# Side-chain chemistry of a minibinder against a Nannocystis ester cyclase

This site on an ester cyclase from Nannocystis poses a problem of mixed chemistry. Leucine and phenylalanine side chains share the surface with arginines, an aspartate and stretches of loop, so a binder has to cover nonpolar groups without stranding charges away from water. The binder here was a helical protein of 64 residues. Its structures and rankings are all predictions, with no affinity measurements behind them.

Target sequence: MLRFYEEALNAGREEAFTELLAPDVAYFNPATGTARGPEGVLAAIRGLRAAFPDLRYTVEELIAEGDRVAARFTLRGTHRGPFRGRAATGRTVEIGGSTHYRVAGGKLTEVRVFADFLGLLRQIGVEL

Starting binder sequence: SPPTEADLRALIKRVADKAEAKGDIDAKDAAVAALLELDESGFNPKIIQRLWDRLSAVEEELDQ

Co-folded model of the target and the binder:
């Protein structure tokens, strides 16, 4: 699991997505929208990295039981590119969150992100 | 009459505010997702109606 955070999410290495994501993986993230399959997940992650090129997850806690993994993290970045149609603001963001994974056959079949996305929007200057 | 973009933005704000007051993470995420989808997809009346219906249900649940 830490390999996914280091190689796929923090370093942006596409081969790590292919290795770790099941063909039928389901991805739920309010900041990117829902996606399915490794290509859909990759597109969602590329979109986030385009908006925040220095995006970094620091894993604070990792818990696993059976076919489930939960990672609690701190997410940091600088808003330097378009984010879902919103122009870059140059503002930094720092939010906490957790992602819940389901594993089958050594691969991720479900990725569900829960993070302070309302706080992220406010930090880049979106009023809600 | 059908909801306008302004109606939907006001609803999004109401849901976000109520969800925050209650600590309801799912409702907060629904508001965030709706705002981002609205901004990205433009002002298509069918999309506005779909998002309106979705968030109206969320607001109704928050008001219980």
């Amino acid at each position: 699991m830490l390999r996914f955070y280091e190689e796929a999410l923090n370093a942006g290495r596409e081969e790590a997505f292919t290795e770790l994501l099941a063909p039928d993986v389901a991805y739920f993230n309010p900041a990117t929208g829902t996606a399915r399959g490794p290509e859909g997940v990759l597109a969602a992650i590329r979109g986030l990295r385009a908006a925040f090129p220095d995006l970094r997850y620091t894993v604070e806690e990792l818990i696993a039981e059976g076919d489930r993994v939960a990672a609690r993290f701190t997410l940091r970045g600088t808003h330097r590119g378009p984010f879902r149609g919103r122009a870059a603001t140059g503002r930094t963001v720092e939010i906490g969150g957790s992602t819940h994974y389901r594993v089958a056959g050594g691969k991720l079949t479900e990725v569900r992100v829960f993070a302070d996305f309302l706080g992220l929007l406010r930090q880049i200057g979106v009023e809600l | 009459s059908p909801p306008t973009e302004a109606d939907l933005r006001a609803l999004i704000k109401r849901v976000a505010d109520k969800a925050e007051a209650k600590g309801d993470i799912d409702a907060k995420d629904a508001a965030v997702a709706a705002l981002l989808e609205l901004d990205e997809s433009g002002f298509n009346p069918k999309i506005i109606q779909r998002l309106w219906d979705r968030l109206s249900a969320v607001e109704e649940e928050l008001d219980q």

In the starting model, the binder's helix 2 made most of the contacts, with helix 1 supplying the rest. Each variant was compared with the parent sequence, meaning the best design up to that point. All substitutions were in the binder.

## 1. Asp17→Glu + Lys28→Ala + Ile48→Leu

Asp17 in helix 1 grazed the target's Arg122 and Leu128, Lys28 in helix 2 lay against target Leu118, and Ile48 in helix 3 had no lasting contact with the target. The variant ranked about level with the parent sequence and was not kept. None of the new residues held a contact, which suggests that the lysine's packing was dispensable, although effects within the group could have cancelled.

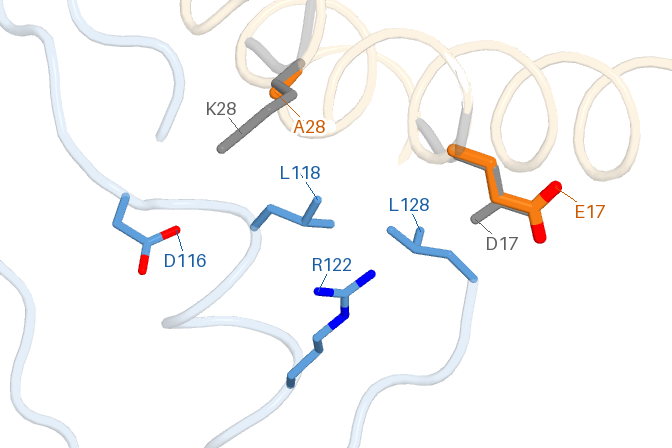
Lys28→Ala and Asp17→Glu, with old side chains in gray, new ones in orange, and target Asp116, Leu118, Arg122 and Leu128 in blue. The close-ups each come from a single predicted structure, whose polar contacts are dashed; only those that persist from model to model count as bonds in the text.

## 2. Lys13→Gly + Val32→Leu + Asp39→Pro

Lys13 in helix 1 rested on target Leu128. In helix 2, Val32 sat against the target's Phe117, Leu118 and Leu121, while Asp39 formed a salt bridge with its Arg86. This combination was predicted to destabilize the complex severely, and the binder could not be placed reliably. Glycine and proline both tend to weaken helices, and leucine may have crowded the valine's site, but the blame cannot be assigned to any one substitution.

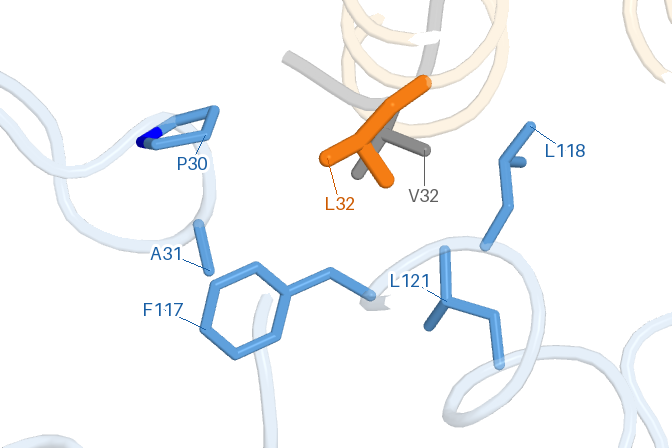
Val32→Leu beside target Pro30, Ala31, Phe117, Leu118 and Leu121.

## 3. Ala33→Leu + Leu36→Arg + Glu40→Lys

These helix 2 positions faced the target's loops: Ala33 touched Pro30, Leu36 met Ala31, Phe83 and Arg84, and Glu40 lay along Arg84 in a salt bridge. The variant ranked far lower, with no dependable model of the complex. Repulsion between the new positive charges and target Arg84 is a plausible cause, though lost nonpolar packing at 36 or added bulk at 33 could also have contributed.

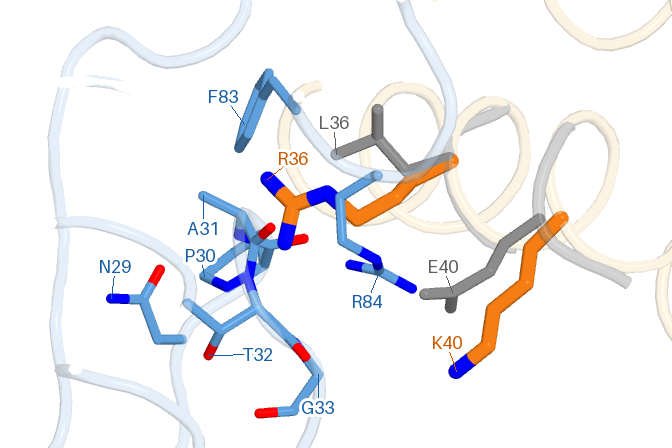
Glu40→Lys and Leu36→Arg laid onto the parent's pose, near target residues including Pro30, Ala31, Phe83 and Arg84.

## 4. Ala33→Tyr

The methyl group of Ala33 sat against the ring of target Pro30. Putting tyrosine there was predicted to destabilize the complex. The binding geometry became uncertain, so new contacts could not be read, but a large aromatic side chain probably needed more room than this loop allowed.

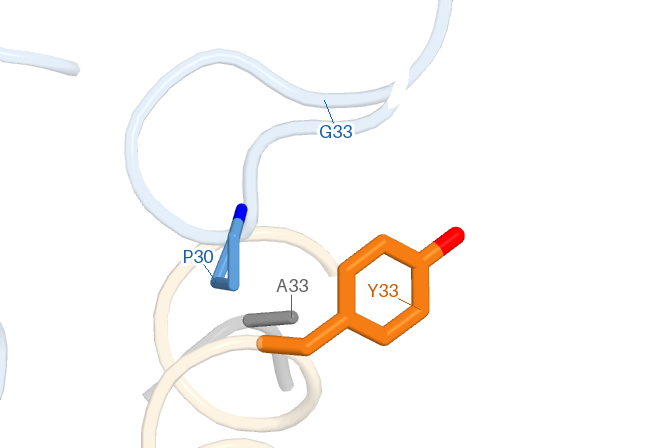
Ala33→Tyr next to target Pro30 and Gly33.

## 5. Glu20→Ala

Glu20 in helix 1 formed a salt bridge with Arg122 on a target helix. The alanine variant ranked lower and gave no trustworthy bound arrangement. Because alanine suits a helix well, the missing carboxylate is a likelier explanation than damage to the fold. The charge pair may have helped hold helix 1 against the target.

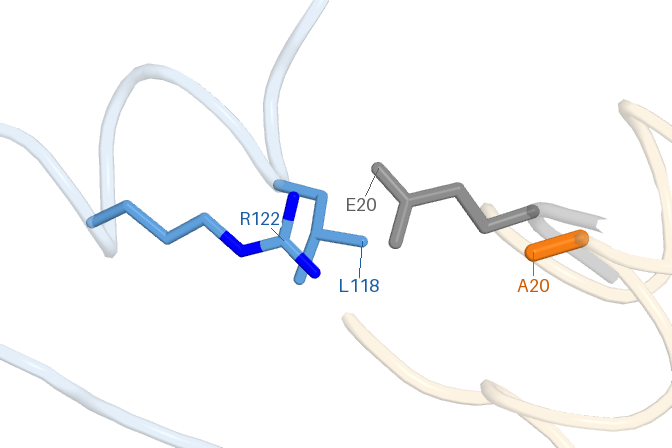
Glu20→Ala with target Leu118 and Arg122.

## 6. Asp26→Val

Asp26, early in helix 2, only brushed Phe114 on a target strand. Valine was predicted to stabilize the complex, and this variant became the parent sequence.

Val26 packed against the Phe114 ring, presumably a better match than a carboxylate, which is costly to strip of water. Nearby, binder Lys28 gained a salt bridge with target Asp116, and binder Asp29 gained a hydrogen bond to the backbone of target Ala115. This whole end of the helix may have seated better.

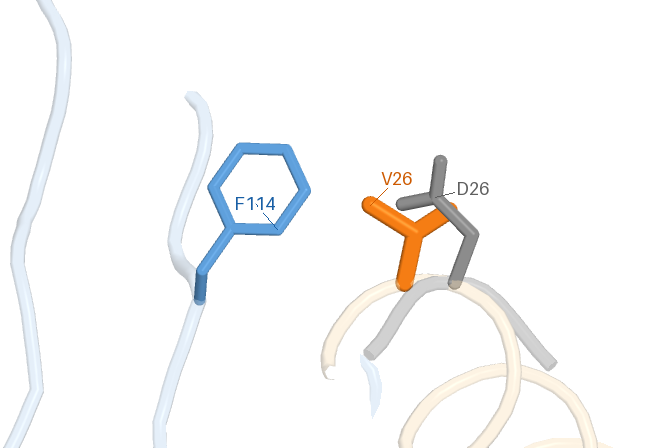
Asp26→Val beside target Phe114.

## 7. Leu36→Asp

Leu36 lay among the target's Ala31, Phe83 and Arg84. With aspartate in its place, the design ranked far below the parent sequence, and its position on the target was unresolved. Nearby arginines might seem to invite an acid, but this spot appears to need nonpolar bulk. That reading would also fit the earlier combination containing Arg36.

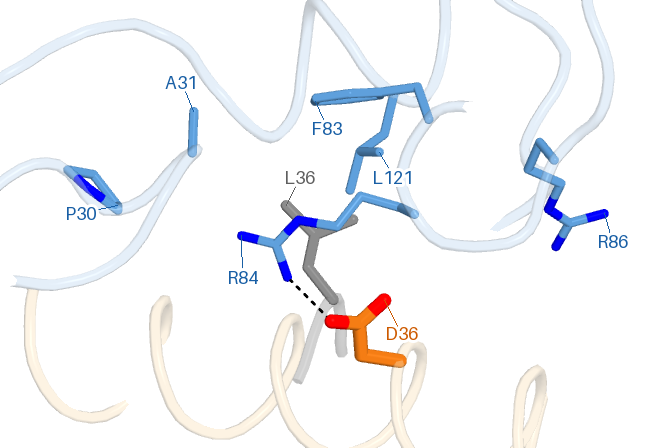
Leu36→Asp among target Pro30, Ala31, Phe83, Arg84, Arg86 and Leu121.

## 8. Lys28→Gly + Asp29→Asn + Leu36→Phe

Lys28 paired with target Asp116 and leaned on Leu118. Asp29 touched target Pro30 and hydrogen-bonded to the Ala115 backbone, while Leu36 met the target's Ala31, Phe83 and Arg84. Together the substitutions were predicted to stabilize the complex greatly, and all were carried forward.

Asn29 kept the aspartate's contacts, and also packed on target Phe117 and hydrogen-bonded to its backbone. An amide can both donate and accept hydrogen bonds, which may suit this stretch of main chain. Phe36 retained the leucine's partners and reached target Leu121, whereas Gly28 only skimmed Leu118.

Elsewhere, binder Ala16 and Ile25 settled against target Leu118 and Asp116, respectively, and binder Asp17 formed a salt bridge with Arg122. Binder Ala33 lost its packing on target Pro30, as did Glu40 on target Arg84. The interface seems to have shifted as a whole, and this variant alone could not divide the credit.

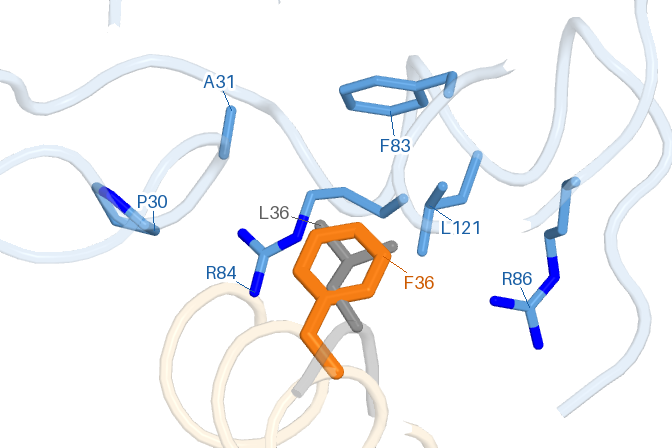
Leu36→Phe among target Pro30, Ala31, Phe83, Arg84, Arg86 and Leu121.

## 9. Ala33→Val

In the new parent sequence, Ala33 no longer touched the target consistently. The valine variant ranked higher and was adopted. Val33 restored packing on target Pro30, suggesting that a modest increase in size closed a gap. Tyrosine may have overshot the available space, although it was tested in an earlier background.

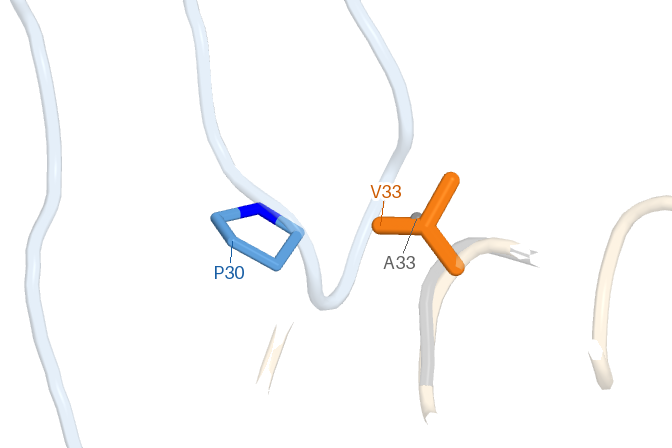
Ala33→Val next to target Pro30.

## 10. Val15→Ala

Val15 in helix 1 made no persistent contact with the target. Shortening it left the ranking essentially unchanged, and the parent sequence stood. Ala15 was likewise out of contact, so the position probably had little bearing on the interface.

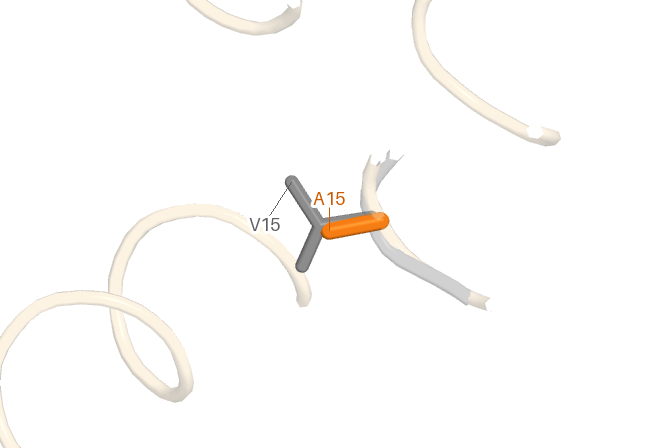
Val15→Ala, with no target residue near enough to be drawn.

## 11. Ile25→Ala

Ile25, near the start of helix 2, rested against target Asp116. Alanine was predicted to destabilize the complex by a wide margin. The shorter side chain held no contact with the target. Although its partner was a charged residue, isoleucine apparently supplied close packing that helped support this end of the helix.

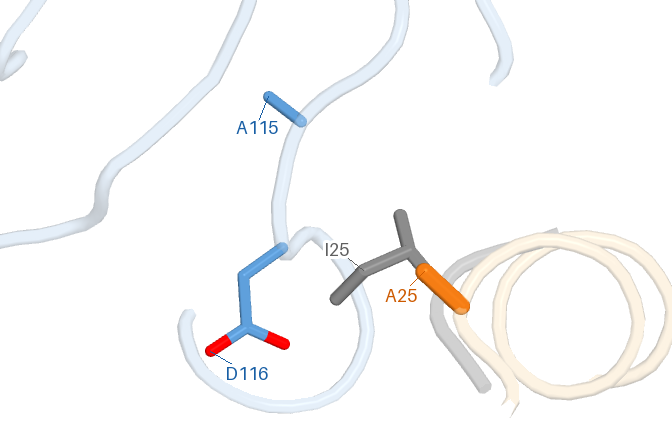
Ile25→Ala beside target Ala115 and Asp116.

## 12. Asp17→Glu

Asp17 formed a salt bridge with target Arg122. The longer acid made no appreciable difference to the ranking and was not retained. Glu17 had only a glancing contact with the arginine, while binder Glu20 gained packing on target Leu118. Either the bridge from position 17 mattered little or the new packing offset its loss.

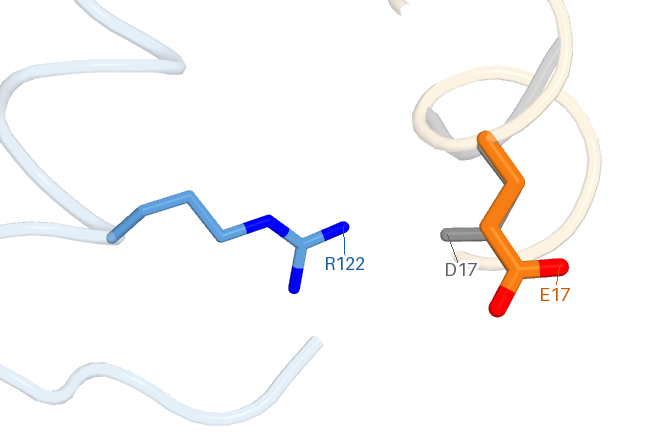
Asp17→Glu near target Arg122.

## 13. Phe36→Leu

Phe36 contacted the target's Ala31, Phe83, Arg84 and Leu121. Returning to leucine ranked lower. Of those partners Leu36 kept only Arg84, and a new contact between binder Ala16 and target Leu128 evidently did not compensate. This reversal isolated one part of variant 8 and supports a contribution from the aromatic ring, probably through spanning the target's loops and helix.

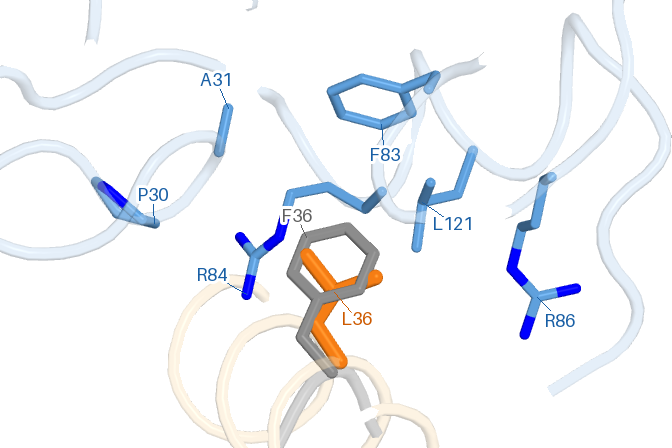
Phe36→Leu among target Pro30, Ala31, Phe83, Arg84, Arg86 and Leu121.

## 14. Ile12→Phe

Ile12 in helix 1 was in marginal contact with target Leu128. Phenylalanine here was predicted to destabilize the complex. The ring found no steady partner on the target, although binder Ile25 gained packing on target Ala115. These contacts do not readily explain the result, and disturbed packing within the binder is only a guess.

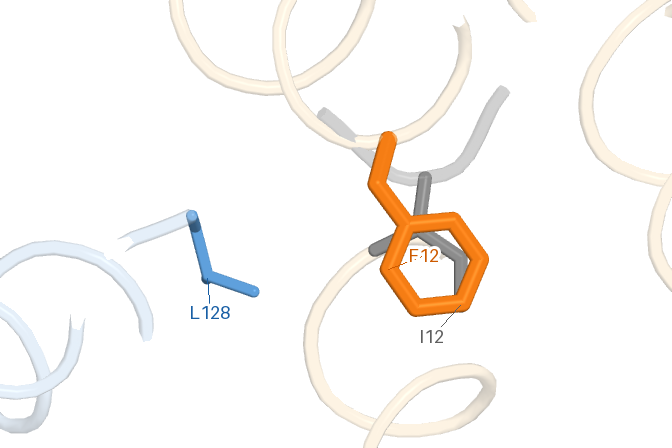
Ile12→Phe near target Leu128.

## 15. Ile25→Tyr

Ile25 packed against Asp116 in a target loop. With tyrosine there, the design ranked lower than the parent sequence. Tyr25 touched both Ala115 and Asp116 of the target, so a lost contact was not the explanation. Taken with the alanine result, this suggests that shape mattered as well as reach, with a branched aliphatic side chain fitting better than either alternative.

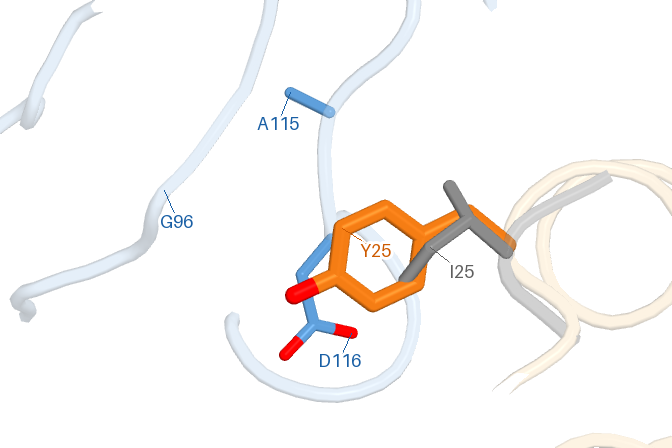
Ile25→Tyr with target Gly96, Ala115 and Asp116.

## 16. Asp39→Glu

Asp39, late in helix 2, was paired with target Arg86. Glutamate ranked on a par with it, so aspartate stayed. The salt bridge survived, while binder Phe36 lost its contact with target Ala31. The flexible arginine could presumably accommodate an acid of either length.

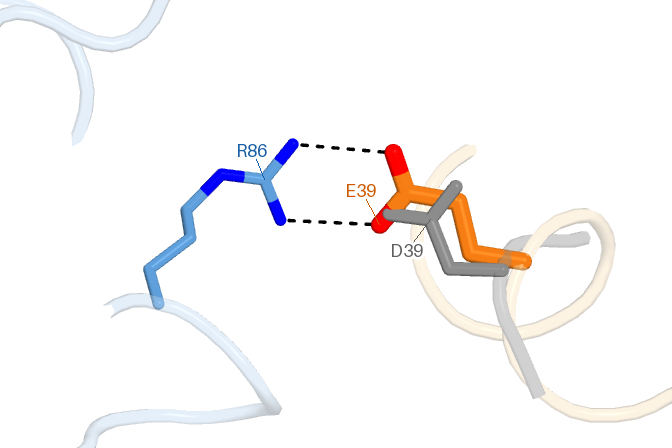
Asp39→Glu beside target Arg86.

## 17. Lys13→Ile

Lys13 lay against target Leu128. The predicted stability of the complex was about the same with isoleucine, and the parent sequence was retained. Ile13 kept the contact, and binder Ile12 and Ala16 also packed on that leucine. Lysine's hydrocarbon stem may already have provided enough cover, leaving little to gain from further contacts.

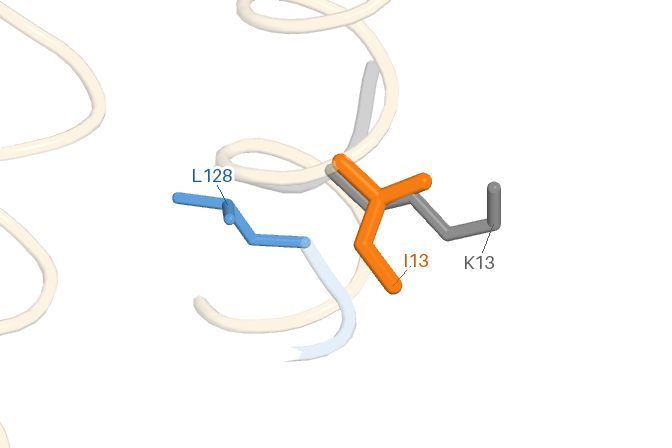
Lys13→Ile next to target Leu128.

## The resulting design and what the target wants

The best design overall was variant 9, carrying Asp26→Val + Lys28→Gly + Asp29→Asn + Ala33→Val + Leu36→Phe. It ranked far higher than the start, and its interface was predicted with confidence.

Final binder sequence: SPPTEADLRALIKRVADKAEAKGDIVAGNAAVVALFELDESGFNPKIIQRLWDRLSAVEEELDQ

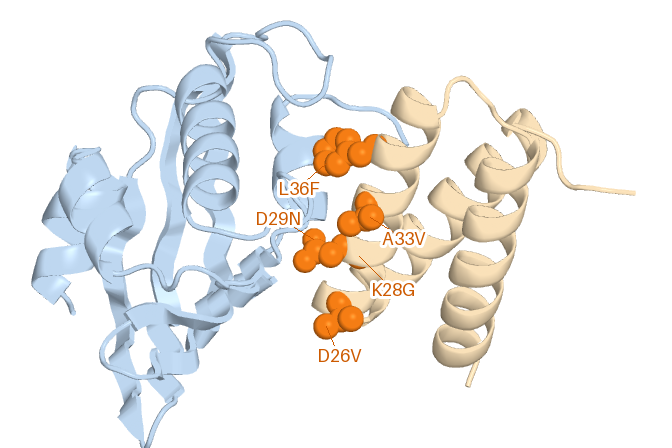
The final complex, with the target in pale blue, the binder in pale orange and side chains that differ from the start as orange spheres.

The predictions favor a largely nonpolar face on the binder's helix 2, with each side chain sized to its site. Branched aliphatic residues suit positions 25, 26 and 33, with isoleucine against target Asp116 and valines against target Phe114 and Pro30. Position 36 favors phenylalanine, reaching the target's Ala31, Phe83, Arg84 and Leu121. Between them, binder Val32 covers target Phe117, Leu118 and Leu121, Leu35 meets target Leu128, and Asn29 hydrogen-bonds to the target backbone at Ala115 and Phe117, though none of these three was varied alone.

Around that face, the models favor acids opposite the target's arginines: binder Glu20 and Asp17 at Arg122, Asp39 at Arg86 and Glu40 at Arg84. The evidence is most direct for Glu20, and either acid served at 17 and 39.

The predictions argue against aspartate at 36, alanine at 20 or 25, tyrosine at 25 or 33, and phenylalanine at 12. Positive charges facing target Arg84 and helix-weakening residues at 13 and 39 also look risky, but that evidence comes only from combinations, and glycine at 28 was tolerated in the highest-ranked design.